# Fitting a minibinder to an actinomycete acetyltransferase

How do you hold on to a surface that mixes charged and greasy side chains? Arginine and aspartate are comfortable in water, and a partner that covers them must replace the interactions it takes away. Leucine, valine and isoleucine favor being covered, but only by something of the right shape. Our site, made of helix, strand and loop, has both kinds. It belongs to a protein acetyllysine N-acetyltransferase from Actinomycetes, possibly a single domain of it.

The target sequence: MIGNWVDGVERVAVLTGAGISTDSGIPDYRGPAGVWTLDPALEKAFTYRSFLADPAARAAFWRAYRGHPAWRARPNVAHRALAGLERCGVAVRVLTQNIDGLQQRAGSSPRKVLELHGSMHEVVCTGCGVRTPSGPTMARVEAGDTDPRCTACGAVLKLAIVFFGEHLDPDTTGLAERIAANAQLMLVVGSSLRVEPVASLCAVAANAGHRVVIVNRDPTPYDDLAVEVIREPIGTALPEICAALRGA

Our starting minibinder, 69 residues long: QKELSDDDREFEGEMLFEFDDETLKEIEKEFKEDLEKKFGEDEIKKLTPVEFDAKFIKYLRETEKKREQ

Modelled complex:
């Protein structure tokens, strides 16, 4: 049952984490800590300083990402529910910890999906800063390139995602904070809320006097801020929430 | 310094959800550059969050005004 917290909501900020994408076949182990648990030798591969300094770390990174299930994943019903909500009279902003691009592929306006940890669909040159789609670089990796380099300047190429130890873009995090402070409802969907500074965005909303609702299987450090915590599967709960927001 | 008015808060909310990410980042970048030219870094550091937001909202209103022409 959806509570009265949908009443009068015209602006919704939705903070999404790995849990919204698990039904698309992307396991919830992809954070730096999750990958480390499965193969501790990869820790250096996903650490920013080690990636830049060590060709072996870079080779390990590209090998790990070559077979990543996110490359072939498709949006699920939860992603589509959010995209559908945007098409109605509710103003929606998505703040995602995910790098998979599935929210945009579900039909959400790319310019209203804020990718807090970057995107696996872009590559950035660490030397000249040029950004390109990841497809051509991944094709080079598939063909055996263990250390793809920028074709313009020869420097190391990096997937345009936030590595462990890498600073978040302050313009992106600043915008996310402004959105959170100005939403009438903050929905947290599929995030454990354990990775700062992104986790505290729900506290920004609560401190501004806005409603926070958490949809997550497991407890989070911020459950006490929420007017409701929903443990139902996201693929069931989120479509129901979106339907209620349309009818409110 | 004064708290933001209800009208200012509602206006900011409407613009933040109306404009796309790229437009908002560009506007904020232009605002910060303008603010630095007018006041300098030392005076900007003294602004409270509310004072900073009030100046940003004023900048947004001026930007919206130009679009309506």
């Amino acid at each position: 049952m959806i509570g009265n917290w949908v009443d009068g909501v015209e602006r919704v900020a939705v903070l999404t984490g790995a849990g919204i994408s698990t039904d698309s076949g992307i396991p919830d182990y992809r954070g730096p800590a999750g990958v480390w648990t499965l193969d501790p030798a990869l820790e250096k591969a996903f650490t920013y300083r080690s990636f830049l300094a060590d060709p072996a770390a870079r080779a390990a990174f590209w090998r790990a990402y070559r077979g990543h299930p996110a490359w072939r994943a498709r949006p699920n019903v939860a992603h589509r529910a959010l995209a559908g909500l945007e098409r109605c009279g509710v103003a929606v902003r998505v703040l995602t910890q995910n790098i998979d691009g599935l929210q945009q592929r579900a039909g959400s306006s790319p310019r209203k999906v804020l990718e807090l940890h970057g995107s696996m669909h872009e590559v950035v040159c660490t030397g000249c800063g040029v950004r390109t789609p990841s497809g051509p670089t991944m094709a080079r990796v598939e063909a055996g390139d263990t250390d793809p380099r920028c074709t313009a300047c020869g420097a190391v190429l990096k997937l345009a995602i936030v590595f462990f130890g890498e600073h978040l873009d302050p313009d992106t995090t600043g915008l996310a904070e402004r959105i959170a402070a100005n939403a009438q409802l903050m929905l947290v969907v599929g995030s454990s809320l354990r990775v700062e500074p992104v986790a505290s965005l729900c506290a920004v909303a609560a401190n501004a006097g806005h409603r926070v609702v958490i949809v997550n299987r497991d407890p989070t450090p911020y459950d006490d801020l929420a007017v409701e915590v929903i443990r139902e599967p996201i693929g069931t709960a989120l479509p129901e929430i979106c339907a209620a927001l349309r009818g409110a | 310094q004064k708290e933001l008015s209800d009208d200012d808060r509602e206006f900011e909310g409407e613009m933040l959800f109306e404009f796309d990410d790229e437009t908002l980042k560009e506007i904020e970048k232009e605002f910060k550059e303008d603010l630095e030219k007018k006041f300098g870094e030392d005076e900007i550091k003294k602004l409270t969050p509310v004072e900073f937001d009030a100046k940003f909202i004023k900048y947004l209103r001026e930007t919206e005004k130009k679009r309506e022409q």

Every structure and binding verdict here comes from computation, not measurement. A script chooses the mutations, always in the binder, and each trial is compared with the incumbent, the best design so far. At the outset, the model cannot place the binder on the target with confidence.

## Lys25→Arg

Carrying Lys25→Arg, the modelled complex appears about as stable as the incumbent. We have exchanged one long, positive side chain for another in the binder's second helix, and the binder still has no dependable position. There are no contacts to interpret, and we keep the starting sequence.

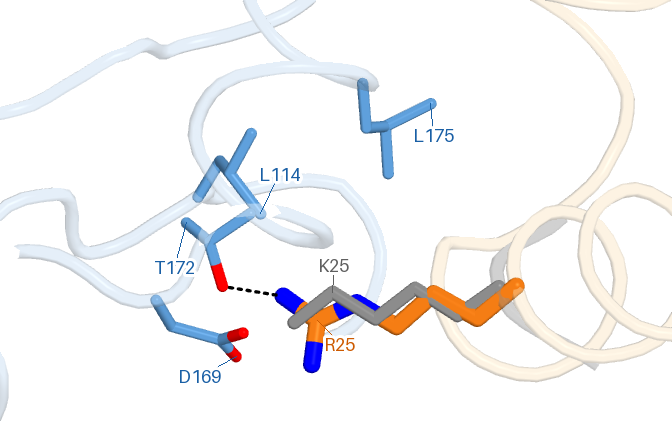
Lys25→Arg near target Leu114, Asp169, Thr172 and Leu175, with the old side chain gray, the new one orange and the target's residues blue. Dashes in these pictures mark polar contacts in a single prediction; only those that persist from model to model count as bonds in the text.

## Asp21→Leu + Lys25→Leu

One would expect the Asp21→Leu + Lys25→Leu variant to bind more tightly than the incumbent. Now we have an interface to look at. Leu21 rests against target Arg111, Val113 and Leu114, and its backbone hydrogen-bonds to the backbone of Arg111. One helical turn along, Leu25 meets target Asp171 and Leu175.

Replacing two charges with leucines plausibly gives this helix a face that is cheap to bury against the target's nonpolar side chains. We cannot divide the credit between them, and both go forward.

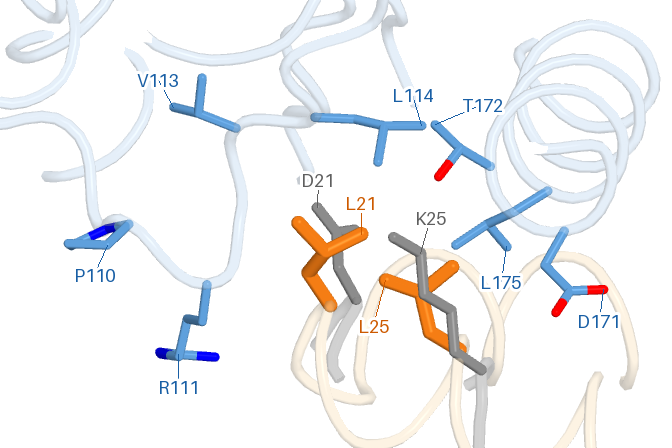
Asp21→Leu + Lys25→Leu, with target Arg111, Val113, Leu114, Asp171 and Leu175.

## Glu18→Asn + Lys29→Ile

It seems from the prediction that Glu18→Asn + Lys29→Ile binds about as strongly as the incumbent. Asn18, in the first helix, only grazes target Arg93, as the glutamate did. Ile29 sits more fully against target Asp171 than the lysine did, and binder Phe17 picks up target Asn182. The extra contact brings no evident benefit, so we keep neither mutation.

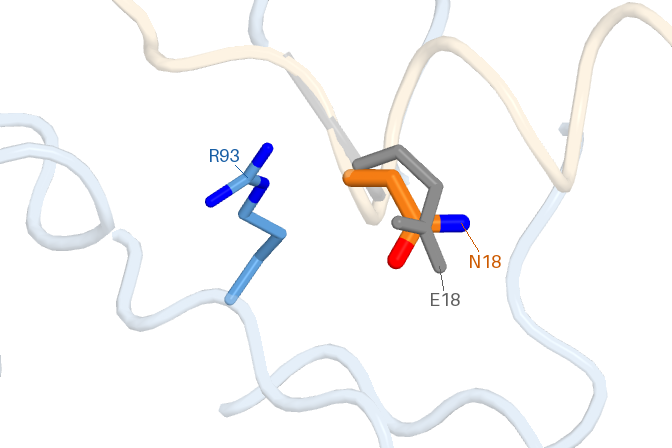
Glu18→Asn beside target Arg93.

## Lys32→Arg

With Lys32→Arg, the complex is predicted to be more stable than the incumbent. The lysine, in the second helix, already formed a salt bridge with target Asp171. Arginine preserves it and also leans on target Pro170, perhaps because its broad, flat guanidinium group can cover more surface while still pairing with the acid. Elsewhere, binder Glu28 gains contact with Asp171, and binder Glu12 loses its salt bridge to target Arg178. Arg32 joins the incumbent.

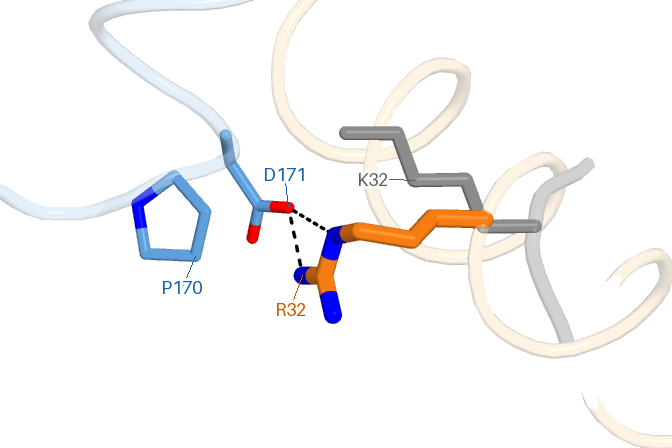
Lys32→Arg, with target Pro170 and Asp171.

## Phe17→Asp + Lys29→Arg

We would expect Phe17→Asp + Lys29→Arg to bind more weakly than the incumbent. Look at what the phenylalanine was doing. From the first helix it reached target Arg11, Val12, Ala91, Val92, Arg93, Ile179 and Ala183, and it made a backbone hydrogen bond to Arg93. Aspartate trades all that for a salt bridge with target Arg11 and a backbone hydrogen bond to target Arg111.

Arg29 simply touches Asp171, as the lysine did. The likelier cause, then, is that a small charged group cannot fill a largely nonpolar pocket. We drop the pair.

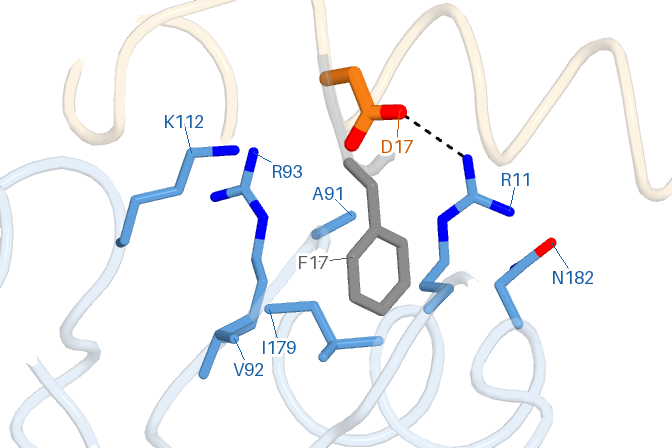
Phe17→Asp among target Arg11, Ala91, Val92, Arg93 and Ile179.

## Leu16→Ala + Phe17→Gln

The Leu16→Ala + Phe17→Gln variant seems, in the model, to bind far less strongly than the incumbent. It can no longer be placed reliably. Leu16 had lain against target Arg178 and Asn182, with a backbone hydrogen bond to target Arg93. Shortening it while making its neighbor polar probably strips the first helix of its hydrophobic anchor, though we cannot separate the two effects. The incumbent stands.

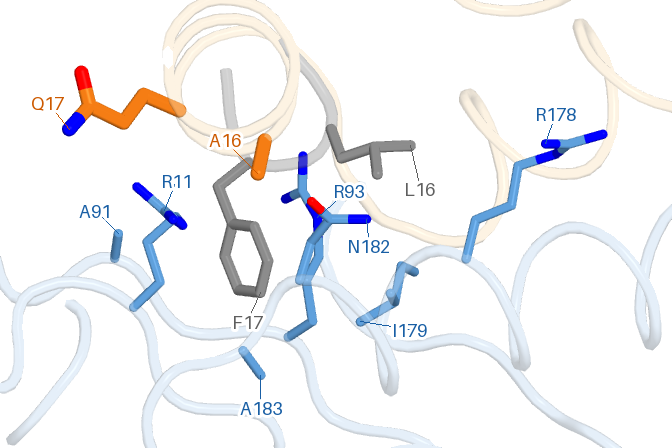
Leu16→Ala + Phe17→Gln laid onto the earlier design's pose, with target Arg11, Arg93, Arg178, Ile179 and Asn182.

## Leu24→Trp

Carrying Leu24→Trp, the computed complex appears less stable than the incumbent. Leucine, in the second helix, touched target Leu175; tryptophan touches that and target Arg178 too. But binder Leu21 loses both its packing and its backbone hydrogen bond with target Arg111. New backbone bonds from binder Phe17 and Glu18, and a restored salt bridge from binder Glu12, do not compensate. The bulky ring may be nudging the binder out of its seat, and we keep the leucine.

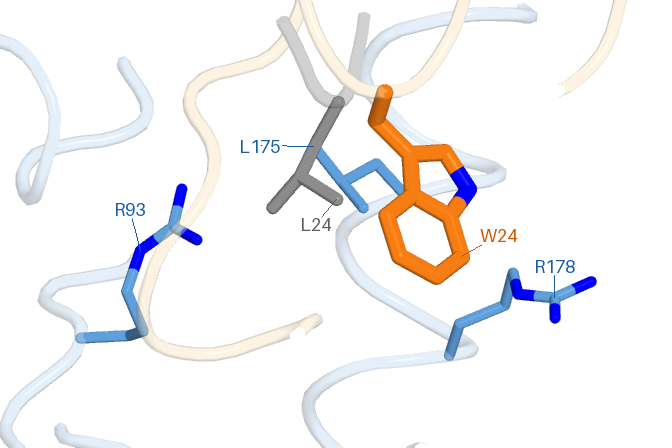
Leu24→Trp, with target Arg93, Leu175 and Arg178.

## Phe17→Arg + Arg32→Lys

One would predict much weaker binding for Phe17→Arg + Arg32→Lys than for the incumbent. The binding geometry becomes uncertain, so neither the pocket contacts of Phe17 nor those of Arg32 with target Pro170 and Asp171 can be counted on. An earlier design docked with Lys32, which points suspicion at Arg17: it would bring a positive charge into a greasy pocket flanked by target Arg11 and Arg93. Neither mutation stays.

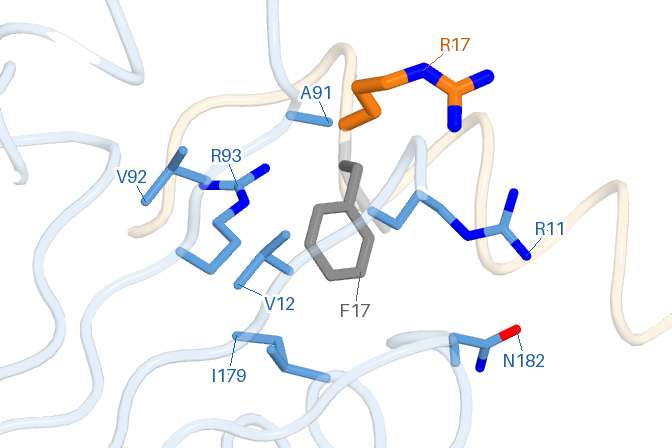
Phe17→Arg among target Arg11, Val12, Ala91, Arg93 and Ile179.

## Glu28→Tyr

It seems that Glu28→Tyr, as modelled, binds far more strongly than the incumbent. The glutamate, in the second helix, lay against target Asp171 and Gly174 and formed a salt bridge with target Arg178. Tyrosine keeps the packing and gives up the bridge, while binder Glu12 now pairs with Arg178 and hydrogen-bonds to target Asn182.

Why might that help so much? Glycine leaves an exposed stretch of helix that a flat ring can cover, and the mutation removes a negative charge beside Asp171. The Glu12 bridge is unlikely to be the whole answer, since it also returned with Trp24. We carry Tyr28 forward.

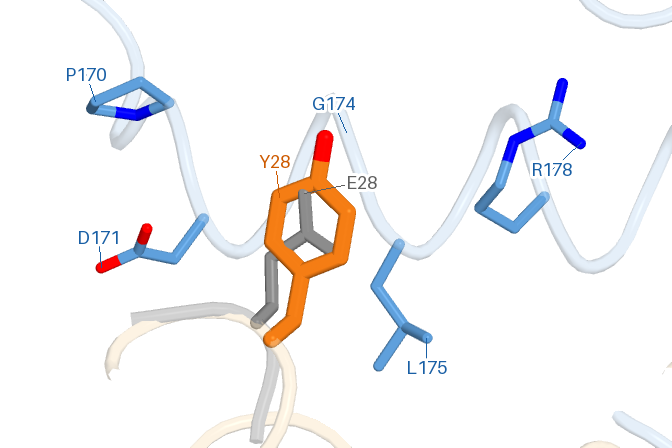
Glu28→Tyr, with target Asp171, Gly174 and Arg178.

## Glu18→Tyr

With Glu18→Tyr, the predicted complex looks about as stable as the incumbent. Tyrosine just brushes target Arg93, like glutamate and asparagine before it, and binder Phe17 loses its backbone hydrogen bond to that residue. Here the ring apparently finds little to cover, so Glu18 remains.

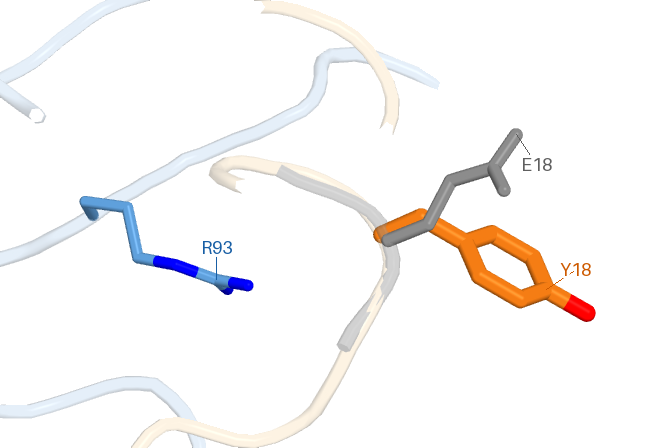
Glu18→Tyr beside target Arg93.

## Phe19→Glu + Phe56→Trp

We would expect Phe19→Glu + Phe56→Trp to hold the target more tightly than the incumbent does. Position 19, in the loop between the first two helices, keeps its backbone hydrogen bond to target Arg93. Position 56, in the fourth helix, still lies against target Arg178. The visible gain is that binder Leu25 reaches target Thr172.

These contacts do little to explain the result. An acid may suit the arginine-rich neighborhood, or the larger ring may cover Arg178 better. Both mutations enter the incumbent.

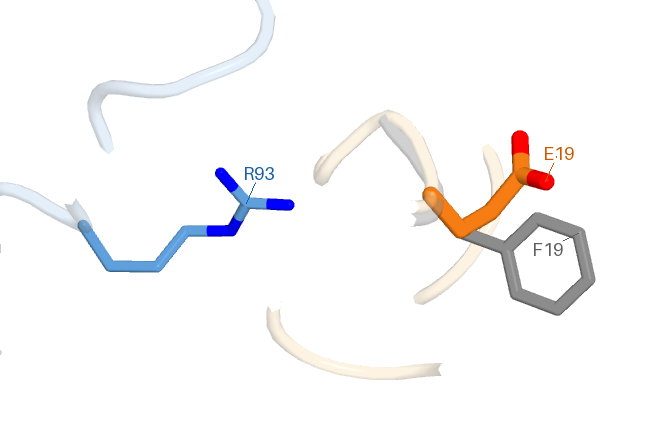
Phe19→Glu beside target Arg93.

## Glu18→Tyr + Glu22→Phe

In the prediction, Glu18→Tyr + Glu22→Phe seems to bind about as strongly as the incumbent. This time Tyr18 settles against target Ala91. Phe22, in the second helix, meets target Pro110 and Arg111, where the glutamate had no lasting contact. Binder Leu25, however, lets go of target Thr172. Added contact at the rim may simply be offset by that loss, and we leave both glutamates in place.

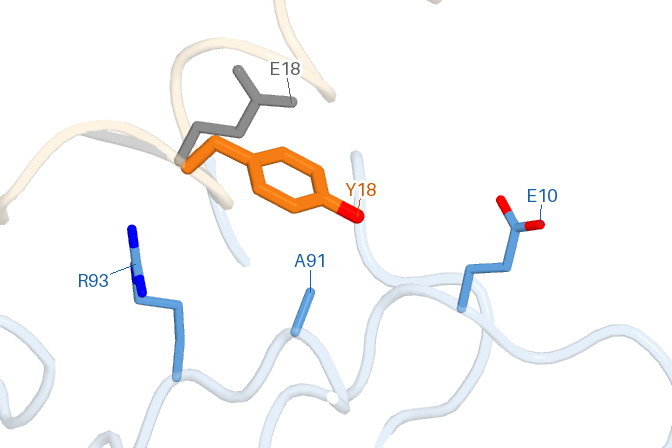
Glu18→Tyr near target Glu10, Ala91 and Arg93.

## Asp20→Glu

Carrying Asp20→Glu, the modelled complex appears far less stable than the incumbent. The aspartate, in the loop just before the second helix, lay against target Arg111 and formed a salt bridge with it. Add a single methylene, and the model no longer settles on a docked position.

The charge is unchanged, so geometry is the natural suspect. Aspartate often caps the start of a helix, and the longer glutamate may serve poorly in that role or misalign the bridge. Asp20 stays.

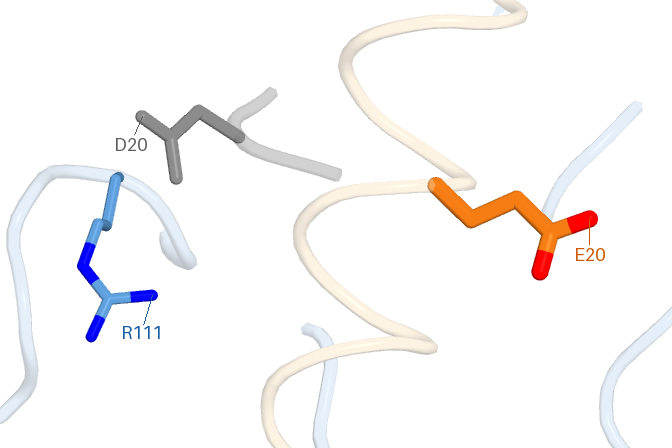
Asp20→Glu laid onto the earlier design's pose, beside target Arg111.

## Glu12→Trp + Glu18→Trp

One would expect Glu12→Trp + Glu18→Trp to bind much more weakly than the incumbent. Glu12, in the first helix, paired with target Arg178 and hydrogen-bonded to target Asn182; tryptophan only skims Asn182. Trp18 reaches target Ala91. Binder Leu16 slips off target Arg178 and Ile179, and binder Glu10 loses its salt bridge to target Arg11, despite new contacts from binder Phe52 and Asp53.

Position 18 has tolerated a ring before, so Trp12 is the likelier culprit, although it is not tested alone. We discard both.

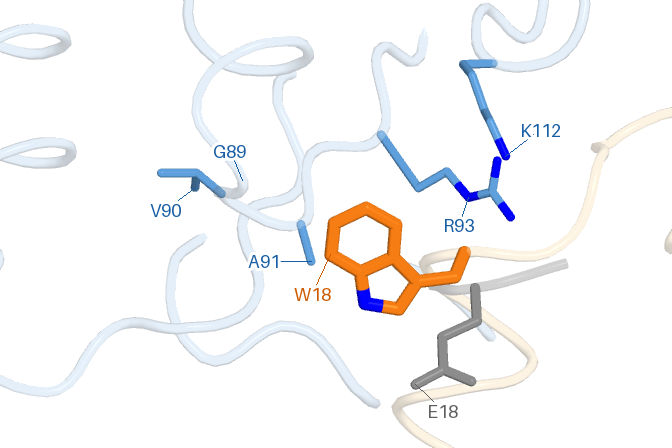
Glu18→Trp, with target Val90, Ala91, Arg93 and Lys112.

## Asp6→Lys + Gly13→Ile

The Asp6→Lys + Gly13→Ile variant seems, by computation, to bind about as strongly as the incumbent. Both positions are in the first helix, and position 6 makes no persistent contact with either charge. Ile13 presses on target Arg11 and Asn182, which glycine scarcely reached. Meanwhile binder Glu10 loses its bridge to Arg11, binder Glu12 its packing against Asn182, and binder Phe17 its contact with target Val12. Gains and losses appear to cancel, and the incumbent is unchanged.

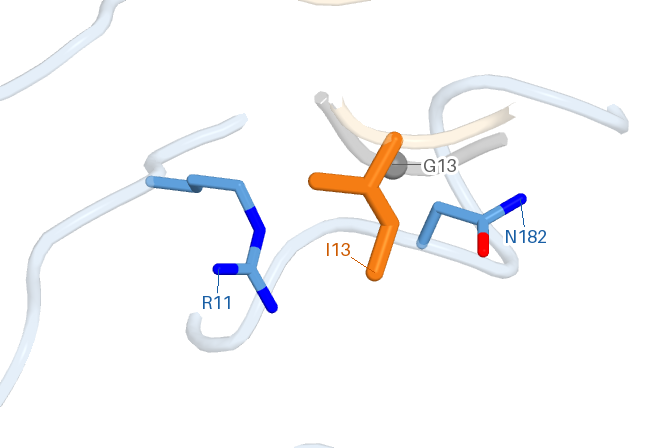
Gly13→Ile, with target Arg11 and Asn182.

## What this target asks of a binder

The best design carries Asp21→Leu + Lys25→Leu + Lys32→Arg + Glu28→Tyr + Phe19→Glu + Phe56→Trp. Its interface is confidently modelled, and its predicted binding is far better than that of the start.

The final sequence: QKELSDDDREFEGEMLFEEDLETLLEIYKEFREDLEKKFGEDEIKKLTPVEFDAKWIKYLRETEKKREQ

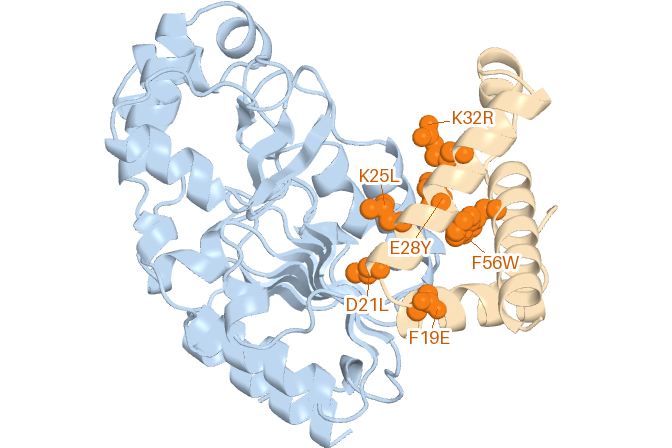
The whole final complex, with the target pale blue, the binder pale orange and the side chains that differ from the start as orange spheres.

The predictions favor a hydrophobic center. Binder Phe17 fills the pocket around target Val12, Ala91 and Ile179, with binder Leu16 alongside. Binder Leu21 covers target Val113 and Leu114, while binder Leu24 and Leu25 meet target Leu175. A ring at binder position 28 suits the surface at target Gly174, and binder Trp56 lies against target Arg178.

Around that center, they favor well-placed opposite charges: binder Glu10 for target Arg11, Glu12 and Asp53 for target Arg178, the short Asp20 for target Arg111, and Arg32 for target Asp171. Backbone hydrogen bonds to target Arg93 and Arg111 complete the modelled fit.

They argue against polar or charged residues at binder position 17, a longer acid at 20, and tryptophan at 24 and probably at 12. Extra contact from binder positions 13, 18, 22 and 29 brings no predicted gain in the combinations tried, so a larger side chain is worth having only where it suits the surface and leaves the existing anchors seated.